Student: The target is TsaE, a tRNA threonylcarbamoyladenosine biosynthesis protein from Gammaproteobacteria: MNLTINLATEQDTLNLGGNLAAQCKTKKGGLIIFLIGDLGAGKTTLTRGFLTALGYEGIVKSPTYALVESYLLNHDLNVHHFDFYRLSNPGELEFIGIEDYFNQQAICLIEWPEYAYDQIPPPDLQIHLAYTKTEGRSASLQINTIKGSILLDGMVHC

The starting design is a 66-residue minibinder: SPKTTESELAEIAAEFGDQAAQLAKAVVAFVKGERFRPDLEGLNVDDFEITISLKYLPQMRRRKKN

Predicted structure:
């Protein structure tokens, strides 16, 4: 299914992130979400809306240099925020132990996944953020697995 | 006259059937931050493209096959 959502303001991008989080709140077994788009298209803003909706109250910045920032939200919900924009060689992912982050109970939000496609799992959900011809943004959602089918209530699996 | 969410859902039901309108309603609910359980029996969701505007106006098209 192809779903396109028009995002007129930054608040709309934050709300999309929050709505995704609400669908993921009771999910077990992990979820991999790719955030694809140019700089300033809203990837980190969407991530902030996601984390805020799950109760995180701190600053959310993209981990461009550290590659990953992890958030323990509630006692049983773990979120990993990745940014591969500055990934320079394959050894960097092995050095941080990238496989340890892809466990059954973590939600992974991955910015710039195209720089690491051959080293990370395929996504459950892809979100393509783009500038529109007006001053807004659009989000195109591509569901890749049954786990990524967040719009079909009761289809969520651990 | 102006289009509404309800008029767009009625047009989708008329053109594509009640299950297609259920899918569009689920998209509207998702964008509003609401939960809705659609009845999608017999619908192949991959046959469709959905675009939703700021005013919760869903547009549905049948996907072209290559």
């Amino acid at each position: 299914m192809n779903l396109t959502i028009n995002l007129a303001t930054e608040q709309d991008t934050l709300n999309l992130g929050g709505n995704l989080a609400a669908q993921c709140k009771t999910k077990k077994g992990g979820l991999i979400i790719f955030l694809i788009g140019d700089l300033g298209a809203g990837k980190t803003t969407l991530t902030r809306g996601f984390l805020t909706a799950l109760g995180y109250e701190g600053i959310v910045k993209s981990p461009t240099y550290a590659l990953v920032e992890s958030y323990l939200l509630n006692h049983d919900l773990n979120v990993h925020h990745f940014d591969f924009y500055r990934l320079s060689n394959p050894g960097e992912l092995e050095f941080i132990g990238i496989e340890d982050y892809f466990n059954q109970q973590a939600i992974c939000l991955i910015e710039w996944p195209e720089y690491a496609y051959d080293q990370i799992p395929p996504p459950d959900l892809q979100i393509h953020l783009a500038y529109t011809k007006t001053e807004g943004r659009s989000a195109s959602l591509q569901i890749n697995t049954i786990k990524g089918s967040i719009l079909l209530d009761g289809m969520v699996h651990c | 006259s102006p289009k509404t969410t309800e008029s767009e859902l009625a047009e989708i039901a008329a053109e594509f059937g009640d299950q297609a309108a259920q899918l569009a309603k689920a998209v509207v609910a998702f964008v509003k931050g609401e939960r809705f359980r659609p009845d999608l029996e017999g619908l192949n969701v991959d046959d469709f493209e959905i675009t939703i505007s700021l005013k919760y106006l869903p547009q549905m098209r049948r996907r072209k096959k290559n």

How does it sit?

Tutor: All structures and binding effects here are predicted rather than measured. The binder's first strand pairs, through I50 and F30's distant neighbour in sequence, I52, with the backbone of target N2, T4 and N6. On its second helix, L23, V27 and V31 meet target M1, L3 and I5, while F30 nestles among target L16, N19, L20, Q23 and L151.

Student: Binder V31 touches target I5 and N19, while K32 and R37 graze target N19 and D153. Could you check whether V31G, K32N and R37S give the target a stronger predicted partner?

Tutor: No, a far weaker one, with no reliable binding pose. Glycine may both uncover target I5 and loosen the helix.

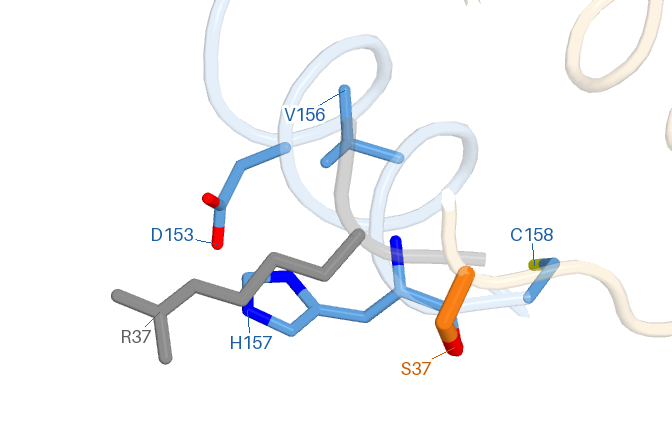
R37S near target D153 and H157, with the old side chain gray, the new one orange and target residues blue. Each close-up shows one of several predicted models, with close polar atoms joined by dashes; the text goes by what most predictions agree on, which may be fewer bonds.

Student: Binder F30 fills its pocket, F36 skims target D153, and I50 rests on target L3. Are F30N, F36Q and I50V likely to make the binder stickier?

Tutor: No, likely far less sticky, and its placement is uncertain. Each substitution removes nonpolar surface, which may explain it.

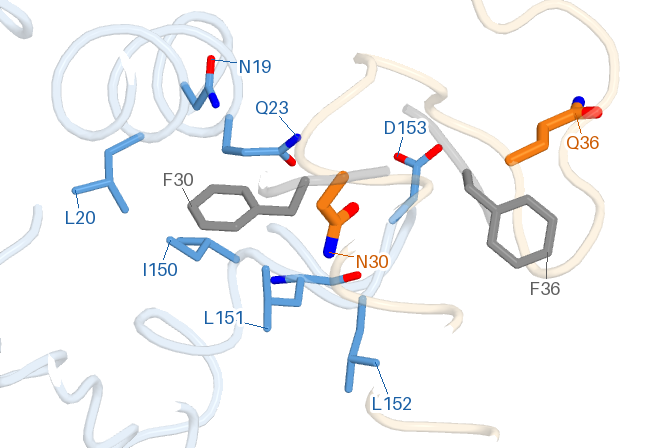
F30N and F36Q, overlaid on the earlier pose, near target N19, L20 and D153.

Student: Binder L23 touches target M1, whose backbone D46 hydrogen-bonds, and R37 grazes target D153. Do L23S, R37K and D46N sacrifice predicted strength?

Tutor: Yes, heavily, and no convincing complex emerges. Serine is plausibly too small and polar to cover the methionine.

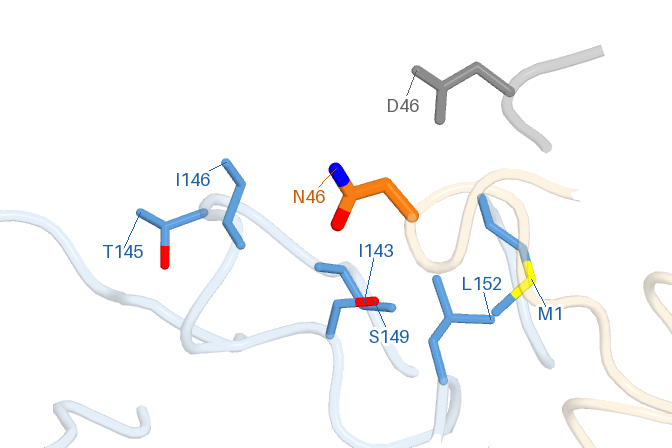
D46N, overlaid on the earlier pose, near target M1 and S149.

Student: Binder V31 meets target I5, R35 salt-bridges target D153, and R63 brushes target N2. What is the expected affinity change for V31I, R35M and R63H?

Tutor: A large decrease, without a dependable pose. Crowding at 31 or the lost charge pair could be responsible.

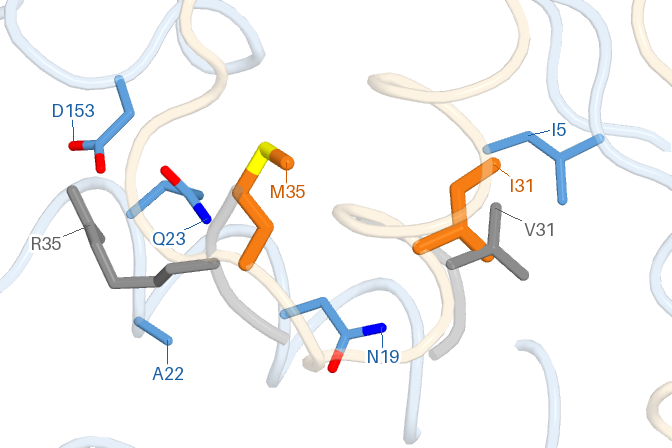
V31I and R35M, overlaid on the earlier pose, near target I5, N19 and D153.

Student: Binder V27 leans on target L3, and strand residue E49 grazes target N2. How do V27A and E49D affect the computed favourability of binding?

Tutor: It goes up, and this mutant becomes the reference. A27 still touches target L3, which F30 and I52 now reach too, and F30 adds target L141. The smaller alanine may let the helix settle closer, though neither substitution is tested alone.

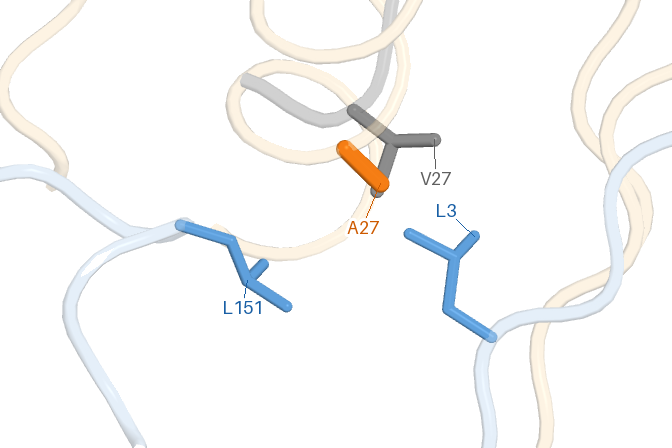
V27A beside target L3 and L151.

Student: Binder V31 covers target I5, and I50 covers target M1 and L3. Would I regret ordering V31L with I50L?

Tutor: Probably; predicted binding gets much worse, with no trustworthy pose. Both sites stay nonpolar, so side-chain shape probably matters.

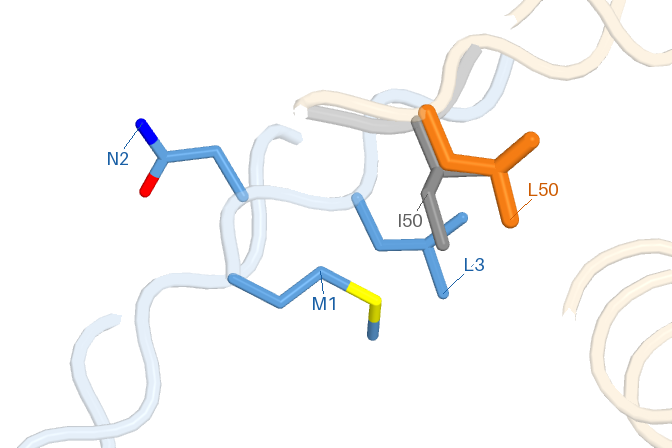
I50L beside target M1, N2 and L3.

Student: Binder L23 contacts target M1 and L152, and loop residue S53 skims target N6. Do L23H and S53F make a stronger predicted partner than the reference?

Tutor: No, a far weaker one that cannot be placed reliably. Histidine may be too polar for that greasy patch.

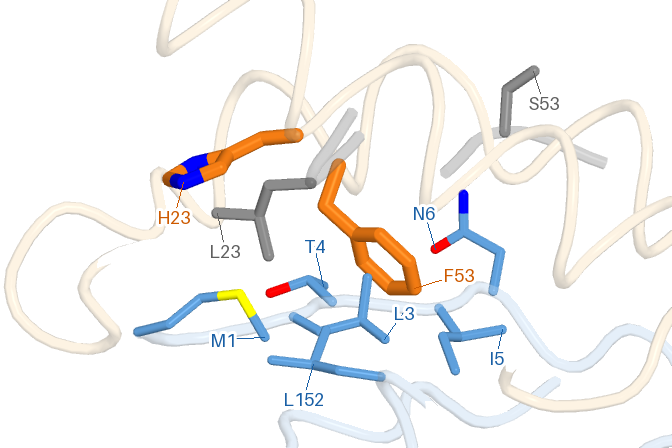
L23H and S53F, overlaid on the earlier pose, near target M1, N6 and L152.

Student: Binder F30 sits among the target's leucines, while P38 and D49 graze target L152 and N2. Are F30V, P38W and D49V likely to make it stickier?

Tutor: No, likely far less sticky, with no clear docking. Valine presumably leaves much of the ring's pocket empty.

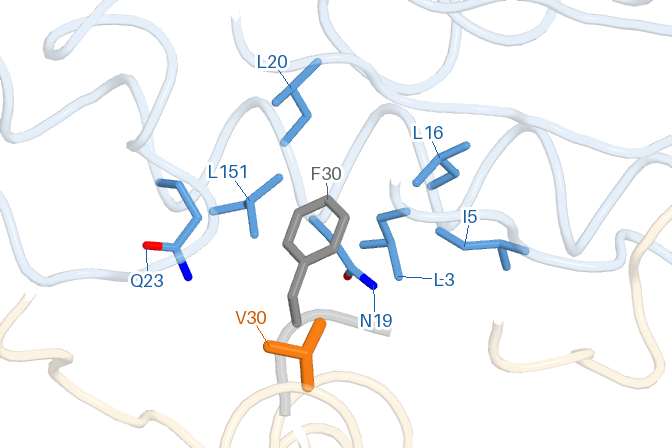
F30V, overlaid on the earlier pose, among target L16, L20 and L151.

Student: Binder D49 brushes target N2, and I52 touches target L3 while pairing with target T4. Do D49Y and I52S sacrifice modelled strength?

Tutor: Yes, a great deal, and the pose becomes uncertain. Serine offers little nonpolar contact and may support the strand less well.

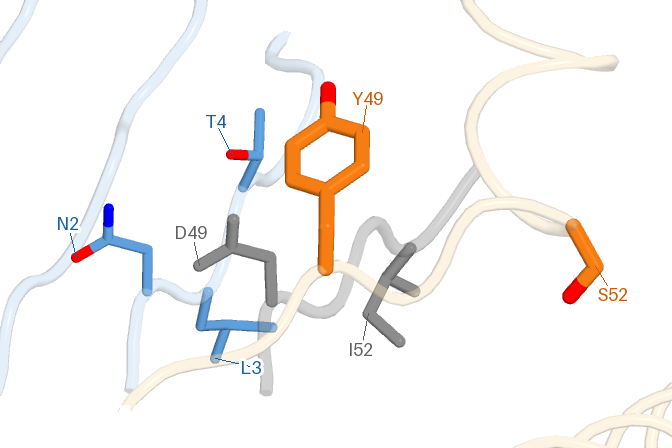
I52S and D49Y, overlaid on the earlier pose, near target N2, L3 and T4.

Student: Binder L23 meets target M1 and L152, and T51 lies against target T4. What affinity change is expected for L23F with T51H?

Tutor: A decrease. H51 keeps target T4 and hydrogen-bonds target N6, but F23 retains only target M1. The rigid ring may fit less well than leucine.

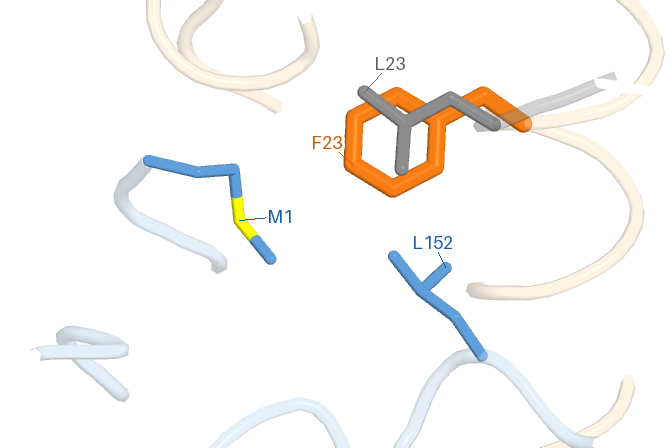
L23F beside target M1 and L152.

Student: Binder F36 skims target D153, I52 touches target L3, and L54 contacts target N6 and A8. How do F36W, I52F and L54R affect computed favourability?

Tutor: It goes up, giving a new reference. F52 spans target L3 and I5 and pairs with both target T4 and N6, while D49 hydrogen-bonds the backbone of target N2 and A27 loses target L3. W36 only grazes target L151 and R54 holds nothing steadily, so F52 is the likeliest contributor, though unproven.

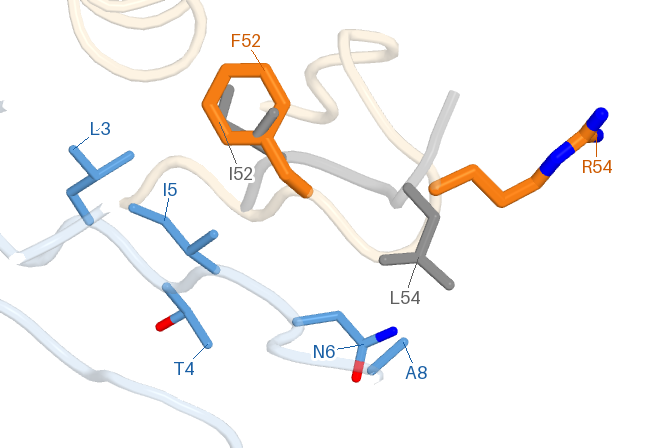
I52F and L54R near target L3, I5, N6 and A8.

Student: Binder I50 pairs with the target strand and touches its L3, while S53 and R63 brush target N6 and M1. Would I regret ordering I50S, S53L and R63I?

Tutor: Probably; modelled binding is much worse, with no credible pose. Serine may strip away packing that shelters the backbone hydrogen bonds.

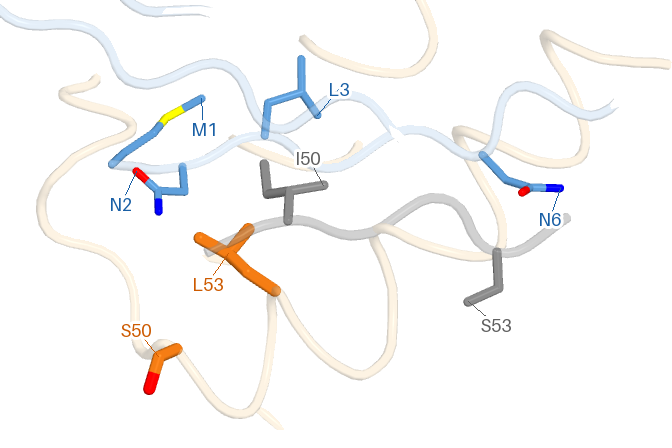
I50S and S53L, overlaid on the earlier pose, near target L3 and N6.

Student: Binder V31 touches target I5, F48 grazes target M1 and N2, and D49 hydrogen-bonds target N2. Do V31L, F48N and D49F give a stronger predicted partner?

Tutor: No, a far weaker one, lacking a settled pose. Every mutant altering V31 so far fares badly, suggesting a snug site, though each carries other substitutions.

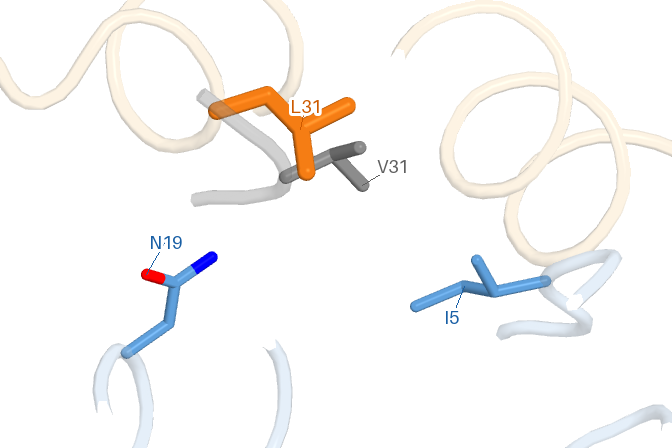
V31L, overlaid on the earlier pose, near target I5 and N19.

Student: Binder I50 and F52 pair with the target strand, and S53 skims target N6. Are I50M, F52S and S53P likely to add stickiness?

Tutor: No, the mutant is likely far less sticky, with no reliable placement. The ring is gone, and proline may distort the strand's end.

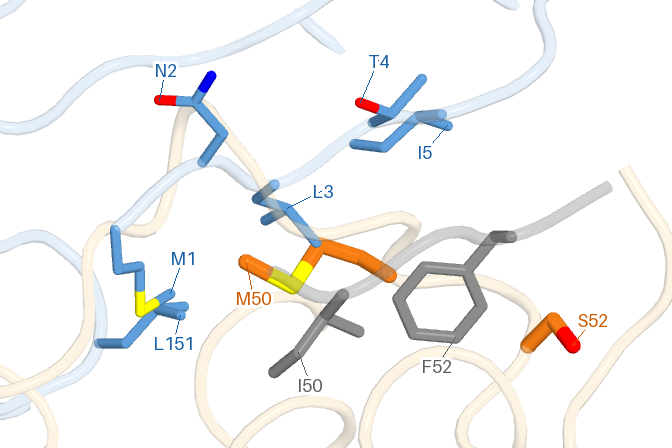
I50M and F52S, overlaid on the earlier pose, near target M1, L3 and I5.

Student: Binder R35 now grazes target Q23, D49 hydrogen-bonds target N2, and T51 touches target T4. Do R35W, D49Y and T51H sacrifice predicted strength?

Tutor: Yes, severely, leaving no convincing complex. Bulky rings may suit these polar contacts poorly.

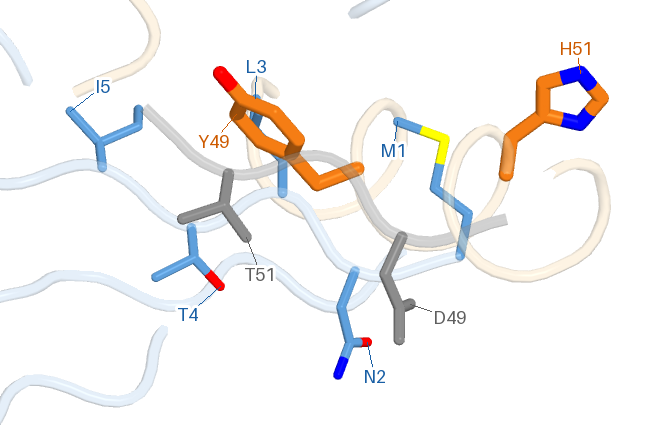
T51H and D49Y, overlaid on the earlier pose, near target N2 and T4.

Student: In the binder's loops, W36 brushes target L151 and R54 has no steady partner. What affinity change is expected for W36F with R54T?

Tutor: An increase, making this the reference. F36 merely skims target D153 and T54 makes no lasting contact, so neither directly explains it. R35 gains a hydrogen bond to target T26, perhaps through a loop shift.

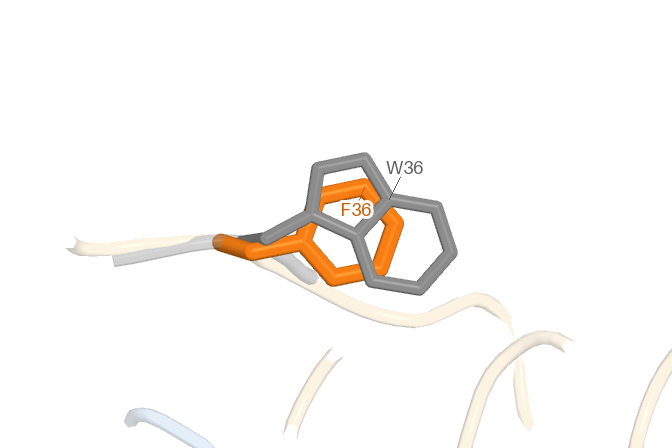
W36F, with no target residue close enough to draw.

Student: Binder L23 touches target M1, and I50 covers target M1 and L3. How do L23F and I50T affect computed favourability?

Tutor: It drops sharply, with no dependable pose. Threonine keeps the branching that strands like, but may be too small and polar here. The ring at 23 could also contribute.

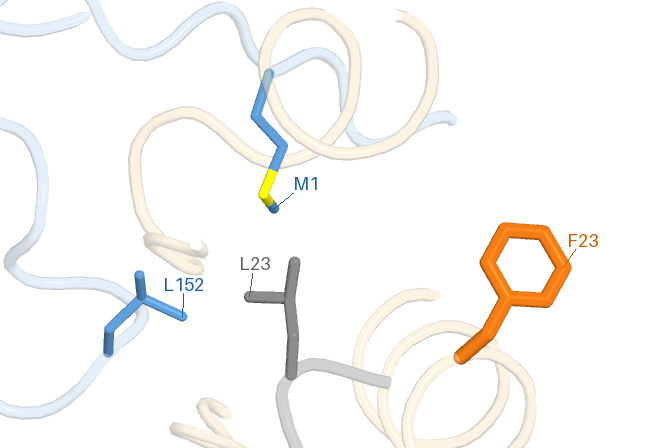
L23F, overlaid on the earlier pose, near target M1 and L152.

Student: Binder F52 covers target L3 and I5, and loop residue K55 salt-bridges target D12. Would I regret ordering F52L with K55S?

Tutor: Probably; predicted binding gets much worse. L52 keeps the strand pairing but loses target I5, and the salt bridge disappears. F30 loses target L3, and the R35 and D49 hydrogen bonds go. New packing by A27 and T54 apparently cannot compensate.

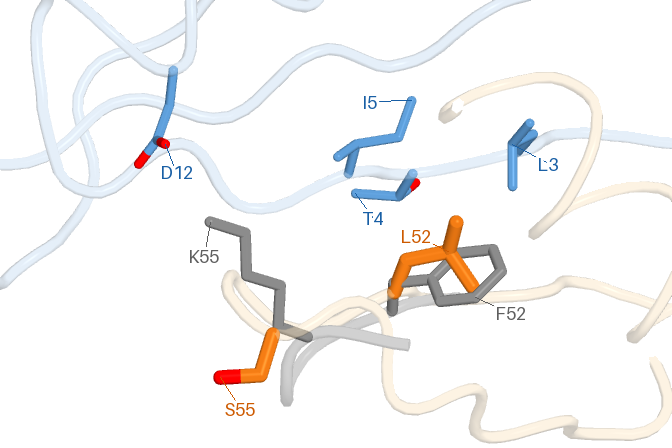
F52L and K55S near target L3, I5 and D12.

Student: Binder P38 rests on target L152, and V45 grazes target M1 and L152. Do the loop substitutions P38M and V45F give a stronger predicted partner?

Tutor: No, a weaker one. F45 bonds to the backbone of target M1 and contacts target M1, S149 and L152. However, M38 only brushes target D153 and M155, and R35 loses target T26. Losing proline's rigidity may outweigh the added contacts.

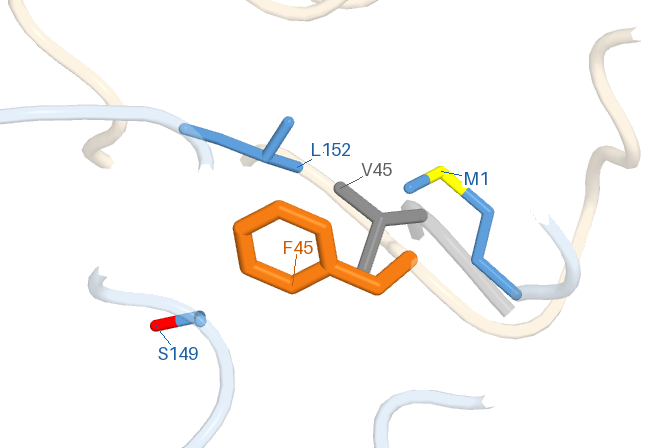
V45F beside target M1, S149 and L152.

Student: Which design comes out best overall?

Tutor: The one carrying V27A, E49D, I52F and L54T, predicted to bind far better than the start: SPKTTESELAEIAAEFGDQAAQLAKAAVAFVKGERFRPDLEGLNVDDFDITFSTKYLPQMRRRKKN

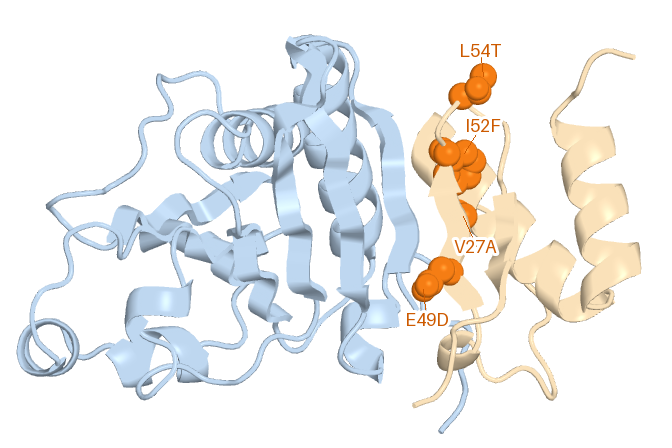
The final complex, with the target pale blue, the binder pale orange and side chains that differ from the start as orange spheres.

Student: So what does this target want from a binder?

Tutor: Because substitutions come in groups, individual preferences are inferences. The predictions favor a strand paired with target N2, T4 and N6, with isoleucine at 50 and phenylalanine at 52 covering target M1, L3 and I5. On the helix, they favor aromatic F30 in the leucine-rich pocket, leucine at 23, small alanine at 27 and compact valine at 31. Around the edge, they favor positive R35 and K55 opposite target D153 and D12, aspartates at 46 and 49 for backbone hydrogen bonds, and proline at 38. They disfavor small or polar residues at 23, 30, 50 and 52, and extra bulk at 23 or 31.